# Tuning a minibinder against a 4-oxalocrotonate tautomerase family enzyme

Our target was a 4-oxalocrotonate tautomerase family enzyme from Eubacteriales.

Target sequence: MPLIRIEMIKGKSSEYKKTLLDSVHEGLEESIGIPDWDRFQRIIEIDREDFETSPEKTDDFMIIEITMFPGRTKEQKKTLIETVTKKLTSSLSIRPEDVFIVINEPSDENWGMAGKQRQV

Starting binder: SDRDRDRGRNYTREDVLELIRLFEQRGERLMEYFRENPDDEGLRRMFERTARLYERFYRKVQRGEGSDQELMREIRRLMRSLNMIYSFLFE

The two are predicted to dock like this:
Amino acid sequence: MPLIRIEMIKGKSSEYKKTLLDSVHEGLEESIGIPDWDRFQRIIEIDREDFETSPEKTDDFMIIEITMFPGRTKEQKKTLIETVTKKLTSSLSIRPEDVFIVINEPSDENWGMAGKQRQV
Amino acid sequence: SDRDRDRGRNYTREDVLELIRLFEQRGERLMEYFRENPDDEGLRRMFERTARLYERFYRKVQRGEGSDQELMREIRRLMRSLNMIYSFLFE
């Protein structure tokens, strides 16, 4: 169950955001075999003046944080990054330069649910 | 509206039954876990609530209620809830 946080600049339509969420999840399905129903995603829209970027980025810039259990290989994570980026660029007609993906893999002891720490 | 049109098709009863089988298989593993680990009370309560929601869903299936698309949406949501617990414990 990967947890997805997407930070983007305000101003996109509801249809754009739906396509964004669907495309990220399709990338997870195709790259690391996440079931299509196993979706835990959220969008955080930020005012342009509060979203500091680099000068070569456009208003399509987004940061995607993917938090998941440890154990995937470097190659699996490379495929995940490439696949999610390709899905987004194709579906939203945006540049890959505007897609910034960070993968977090906290060790088991850093996960808690309902007051229980995940077992090692 | 079905967000999964690009990934799926119009779902069939067989698709629903396949997820029901998966839900019950993982549910049995969780029931065994909570018998052996009675002190995991918060997770057990999450599981028990998910199981009660599943029982209501399954009665709809037994009564022939709901379209395959409606049933598929329900079982996918139940799978998400169950798998949150299952993957946390076992994956």

Every structure and every verdict on binding here came from computed predictions, not from measurement.

## Around target W37 and F40

Trial 1 made three mutations in the binder, R7W/L22Y/M72S. R7, in a loop, grazed target D36; L22, on helix 1, grazed target W37; and M72, on helix 3, had no steady contact. Once these were made, the binder was predicted to grip more tightly than the starting design, and it became the baseline.

W7 now lay against target D36, W37 and R39, Y22 met target W37, and binder Y11 gained a hydrogen bond to target D36. The new rings probably helped bury the target's tryptophan, though this trial could not divide the credit.

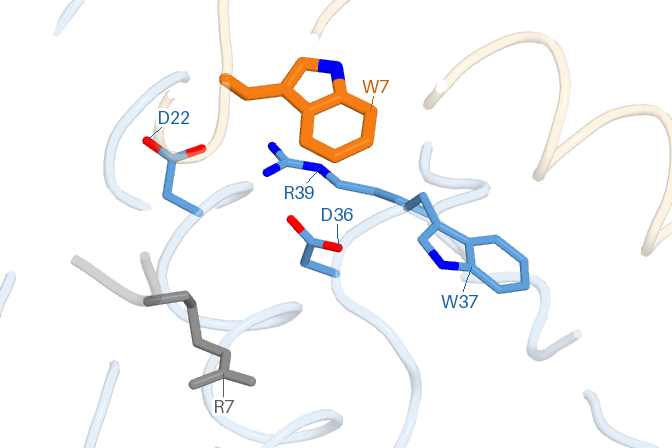
R7W near target D22, D36, W37 and R39, with the old binder laid onto the new pose (old side chain gray, new orange, target residues blue). In every panel, a dashed line is a polar contact in that particular model; the discussion ignores those that don't recur across predictions.

Trial 2 tried D40G/N83R/M84N. The binder's loop residue D40 had formed a salt bridge with target K116, while on helix 3, N83 touched target W37 and M84 touched target M1, F40 and M113. The mutations rendered the binder far less potent in predicted binding. No reliable pose emerged, so we could only suspect the removal of a salt bridge and a hydrophobic contact.

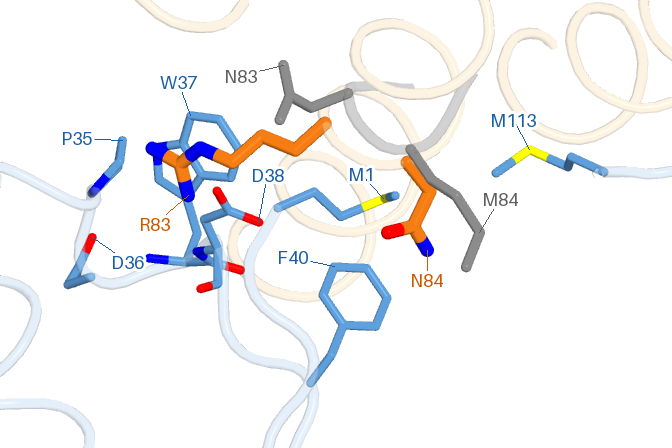
M84N and N83R laid onto the earlier design's pose, near target M1, W37, F40 and M113.

Trial 3 was R80P, on helix 3, where the arginine had rested against target F40 and hydrogen-bonded to the backbone of target R39. Bearing proline, the binder was expected to bind less strongly. P80 still reached target F40, but the hydrogen bond vanished, and binder W7 and Y22 let go of target W37. Proline cannot donate that bond and may also have distorted the helix.

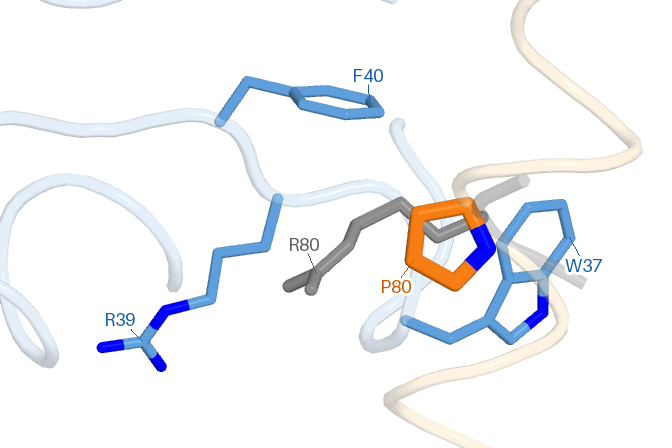
R80P beside target W37, R39 and F40.

Trial 4 paired L53R/M79L. L53, on helix 2, had no lasting target contact, and M79, on helix 3, leaned on target W37. In the model, the pair seemed favorable to binding, and both were carried forward. L79 kept the same partner and R53 found none. Leucine may have fitted the tryptophan better, but neither mutation was tested alone.

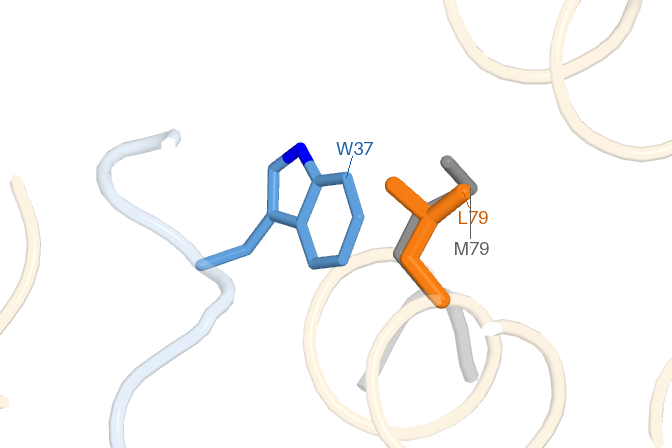
M79L beside target W37.

Trial 5, L82V, shortened a helix 3 side chain that made no consistent contact with the target. The predicted effect on affinity was beneficial, and V82 joined the baseline. Valine did not engage the target either, so the contacts left this gain unexplained.

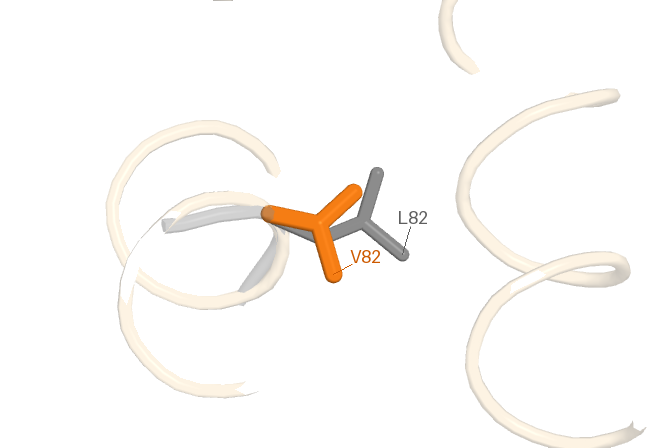
L82V, with no target residue close enough to draw.

## Near target D36, D38, M113 and K116

Trial 6 brought Y11S/L89F. The binder's loop residue Y11 had touched and hydrogen-bonded to target D36, and L89, on helix 3, lay against target K116. Computed against the baseline, the outcome was strongly negative for binding.

F89 retained its partner, but S11 lost hold of the target, and binder W7 came away from target W37 and R39. That suggested a loosened loop, without ruling out a cost from the phenylalanine.

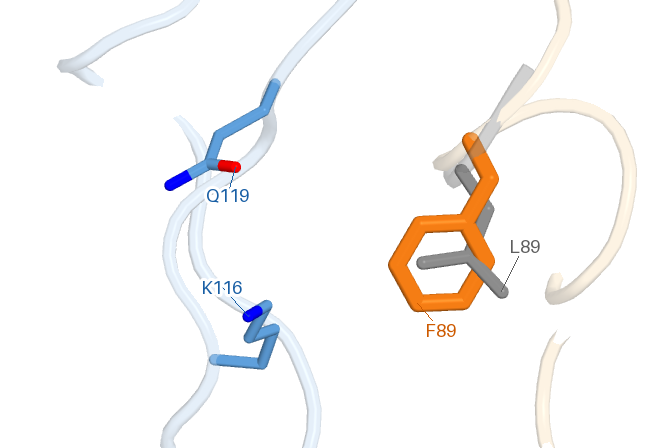
L89F near target K116 and Q119.

Trial 7 combined L19N/L79M/S87D. L19, on helix 1, had brushed target W37, L79 sat against it, and S87, on helix 3, skimmed target M1, F69 and R118. With these changes, the modelled grip was far looser than the baseline's.

M79 still met target W37, but N19 had no stable partner, and D87 lay close to target D38. Repulsion between those aspartates was one plausible cause.

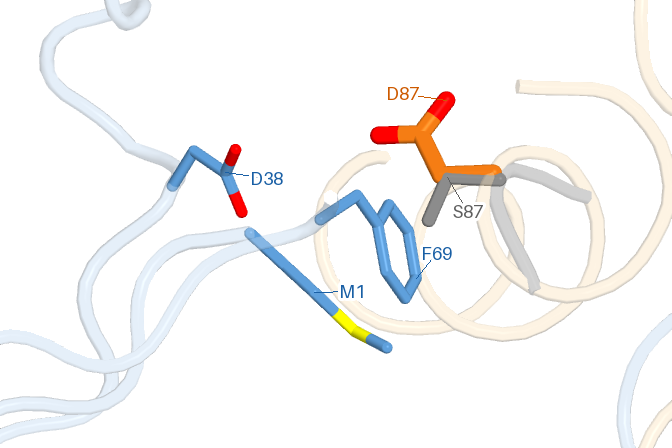
S87D near target M1, D38 and F69.

Trial 8 was M46E/E70D/L79M. M46, on helix 2, had rested on target M113; E70, on helix 3, had no regular partner; and L79 touched target W37. Together the mutations made the binder less potent in the prediction.

E46 only grazed target M113 and A114, while the other two positions kept their contact patterns. A carboxylate probably suited this hydrophobic patch poorly, although the return to M79 might also have mattered.

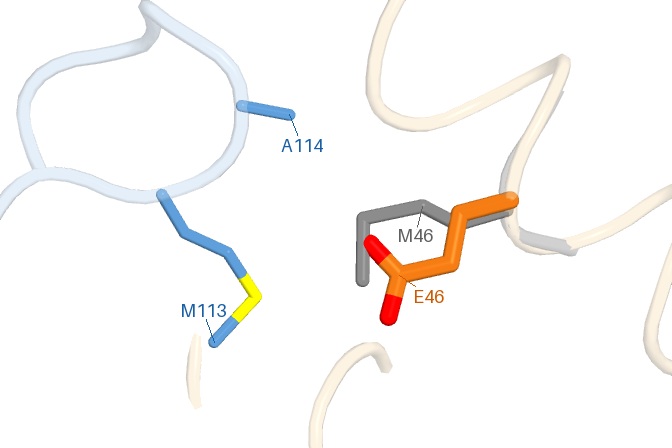
M46E beside target M113 and A114.

Trial 9, S87A, removed the hydroxyl from the serine that skimmed target M1, F69 and R118. Carrying alanine, the binder was predicted to bind with about unchanged strength, and the baseline kept S87. A87 still brushed target F69 and R118, so the hydroxyl apparently contributed little.

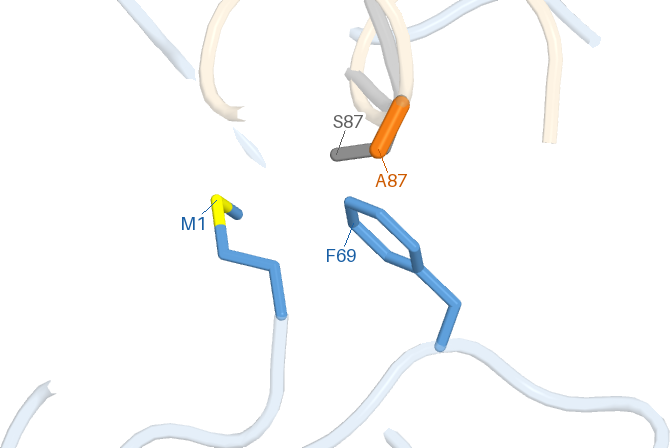
S87A near target M1 and F69.

## The binder loop beside target R39

Trial 10 made the single reversion W7R, replacing the ring that lay against target W37 and R39. Placed in the baseline, it appeared unfavorable to predicted binding.

R7 still touched target R39, but its positive charge sat near both that residue and target K18. Binder R80 also lost its hydrogen bond to the target backbone. Here we had position 7 in isolation, and a neutral aromatic ring seemed the better match.

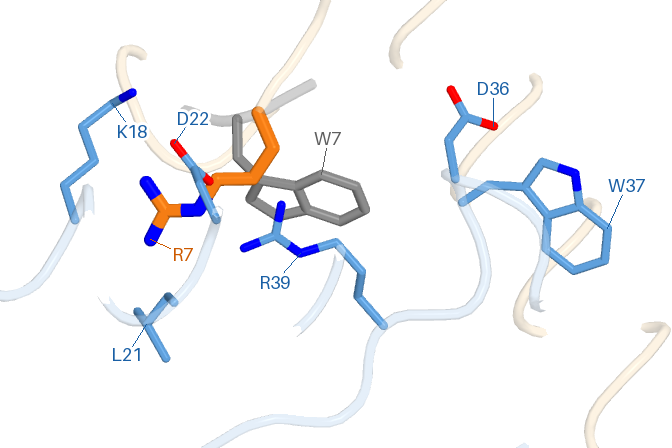
W7R among target K18, D36, W37 and R39.

Trial 11 put the opposite charge there, in W7D/E91D. W7 had contacted target W37 and R39, and the binder's terminal E91 made a backbone hydrogen bond to target R118. The expected effect on affinity was detrimental.

D91 preserved its bond, and D7 touched target R39 and made a backbone hydrogen bond to it. However, position 7 no longer reached target W37, and binder R80 again lost its hydrogen bond. The missing ring offered a likelier common explanation than charge alone.

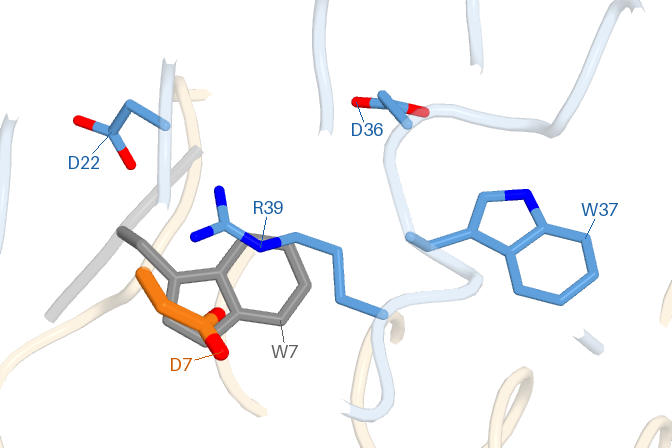
W7D near target D22, D36, W37 and R39.

Trial 12 tried W7R/Y22L/R53M. Both aromatic residues had leaned on target W37, whereas R53 had no steady partner. The computed comparison with the baseline came out heavily negative for binding.

R7 merely skimmed target E29 and D36, and L22 scarcely reached target W37. Binder R80 traded its packing against that tryptophan for a hydrogen bond to its backbone. Stripping several neighbors from one ring probably hurt, though R53M could have contributed.

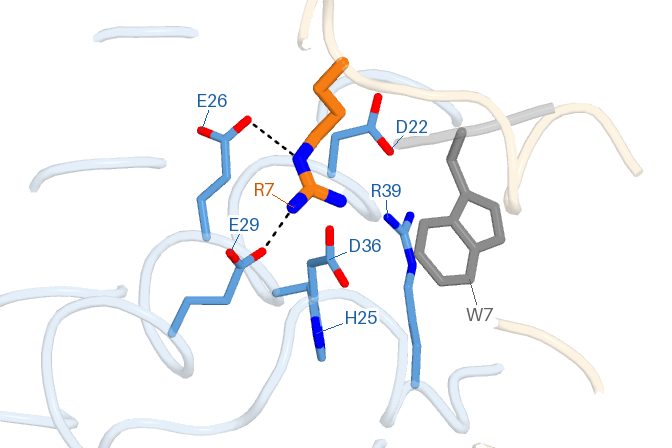
W7R near target E29, D36 and R39, with the old binder laid onto the new pose.

## Helix 3, target F40 and the W111–R118 loop

Trial 13 introduced L19Y/F88Y/F90Y. L19 had grazed target W37, and F90 grazed target V120. F88 nestled among target W111, G112, M113, K116, Q117 and R118, with a backbone hydrogen bond to the last. Once the tyrosines were in, the binder was predicted to hold on far more loosely.

Y88 gained hydrogen bonds to the target backbone, but the pose shifted. Y90 lost contact, binder W7 left target W37 and R39, and binder Y11 lost its bond to target D36. The local gains may have come at the expense of the overall fit.

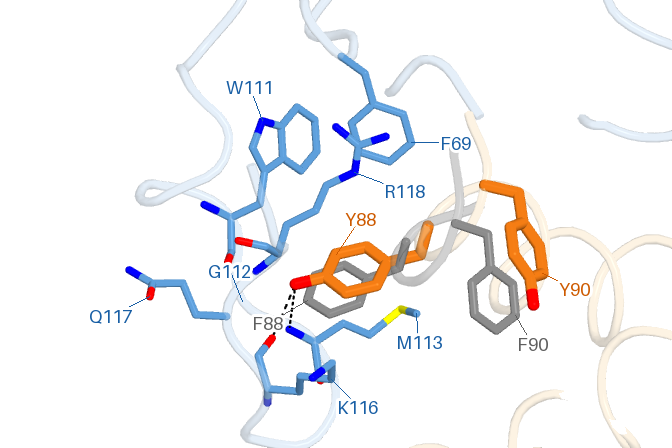
F88Y and F90Y, with target F69, W111, M113, K116 and R118.

Trial 14 was R80L/F88Q. R80 had contacted target W37 and F40 and bonded to the backbone of target R39, while F88 occupied the target's W111–R118 loop. The pair left the binder much less potent in computed binding.

L80 made only glancing contacts. Q88 formed hydrogen bonds to the target backbone but packed against only target M113 and R118. Again, new polar bonds apparently failed to make up for lost packing.

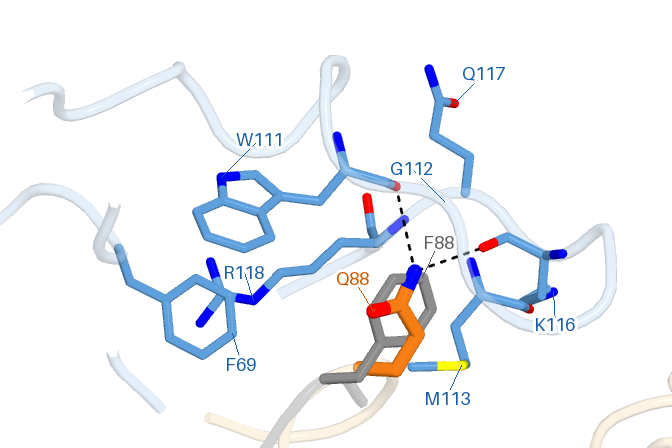
F88Q among target W111, M113, K116 and R118.

Trial 15 regrouped familiar mutations as W7R/L79M/S87D. W7 and L79 had both touched target W37, and S87 lightly met target M1, F69 and R118. Bearing all three, the binder was expected to bind far less strongly.

M79 kept its contact, but R7 hardly reached target R39, and D87 again approached target D38. Lost aromatic packing and charge repulsion may have added up.

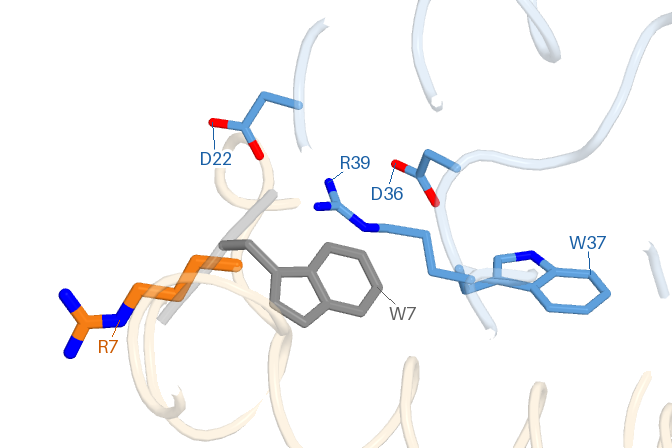
W7R beside target D22, D36, W37 and R39.

Trial 16 made L19D/R80V/F90L. L19 and F90 had brushed target W37 and V120, respectively, and R80 held the backbone of target R39. In the model, this set seemed highly unfavorable to binding.

V80 lay against target W37 and F40 without the hydrogen bond, and neither D19 nor L90 kept a contact. Binder Y11 and M46 also lost their partners, suggesting a disturbance across the interface.

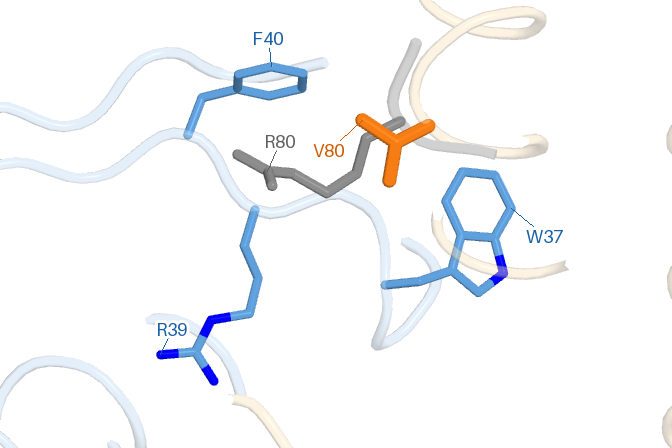
R80V beside target W37, R39 and F40.

Trial 17, F88V, changed only the ring seated in the target's W111–R118 loop. Its computed effect on affinity was harmful. V88 reached just target M113 and R118, and its backbone hydrogen bond was gone. Valine was probably too small to span the surface that phenylalanine had covered.

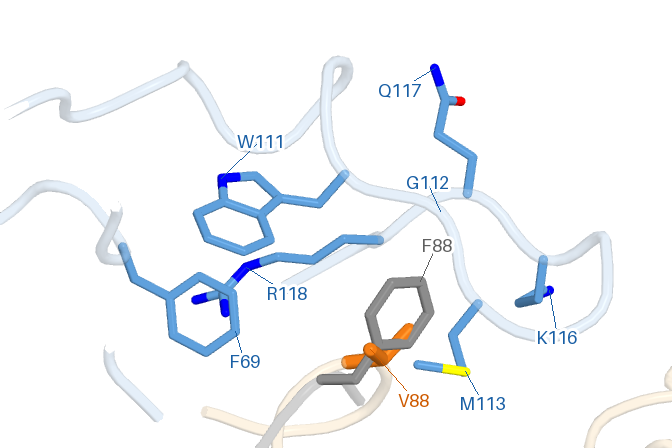
F88V among target W111, M113, K116 and R118.

Trial 18 tried Y33E/G42L/R80I. Y33, on helix 1, had skimmed target K116; G42, on helix 2, skimmed target A114; and R80 engaged target W37, R39 and F40. Against the baseline, the computed outcome was sharply negative for binding.

E33 made no steady contact, and L42 settled against target A114 as binder L43 lost it. I80 kept the packing but lacked the hydrogen bond. Every replacement at position 80 shared that loss, making it a likely contributor.

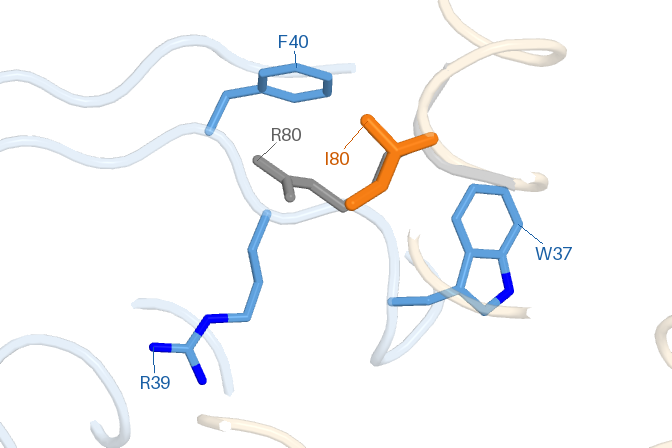
R80I beside target W37, R39 and F40.

## The whole interface

The best design was the baseline set in trial 5. It carried R7W/L22Y/L53R/M72S/M79L/L82V and was predicted to bind far better than the start, in a confidently modelled pose.

Final binder: SDRDRDWGRNYTREDVLELIRYFEQRGERLMEYFRENPDDEGLRRMFERTARRYERFYRKVQRGEGSDQELSREIRRLLRSVNMIYSFLFE

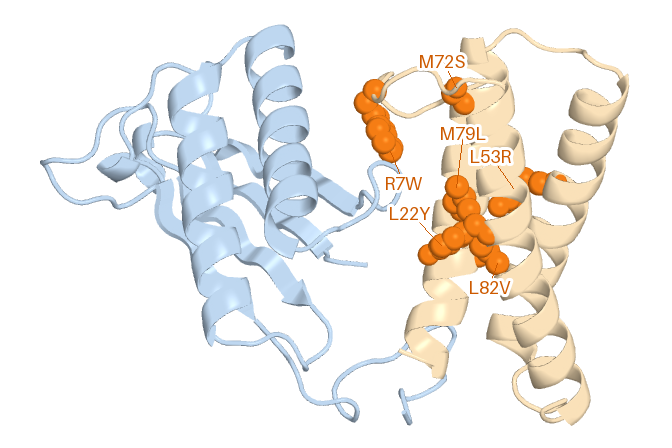
The final complex, with the target pale blue, the binder pale orange and side chains that differ from the start as orange spheres.

So what did this target want? The predictions favored surrounding target W37 with aromatic rings at binder positions 7 and 22, alongside leucine at 79. They favored Y11 bonding to target D36, and arginine at 80, which both packed and reached the backbone of target R39. They also preferred valine at 82, for no evident reason.

At the target's W111–R118 loop, they favored phenylalanine at 88. The best design kept hydrophobic L43, M46 and M84 around target M113, and D40 and L89 at target K116, though none of these was tested alone.

The predictions disfavored a charged residue at 7, proline at 80 and valine at 88. With less certainty, since other mutations came along, they also argued against acids at 46 and 87, aliphatic residues at 80 and polar groups at 88, even when those groups added hydrogen bonds.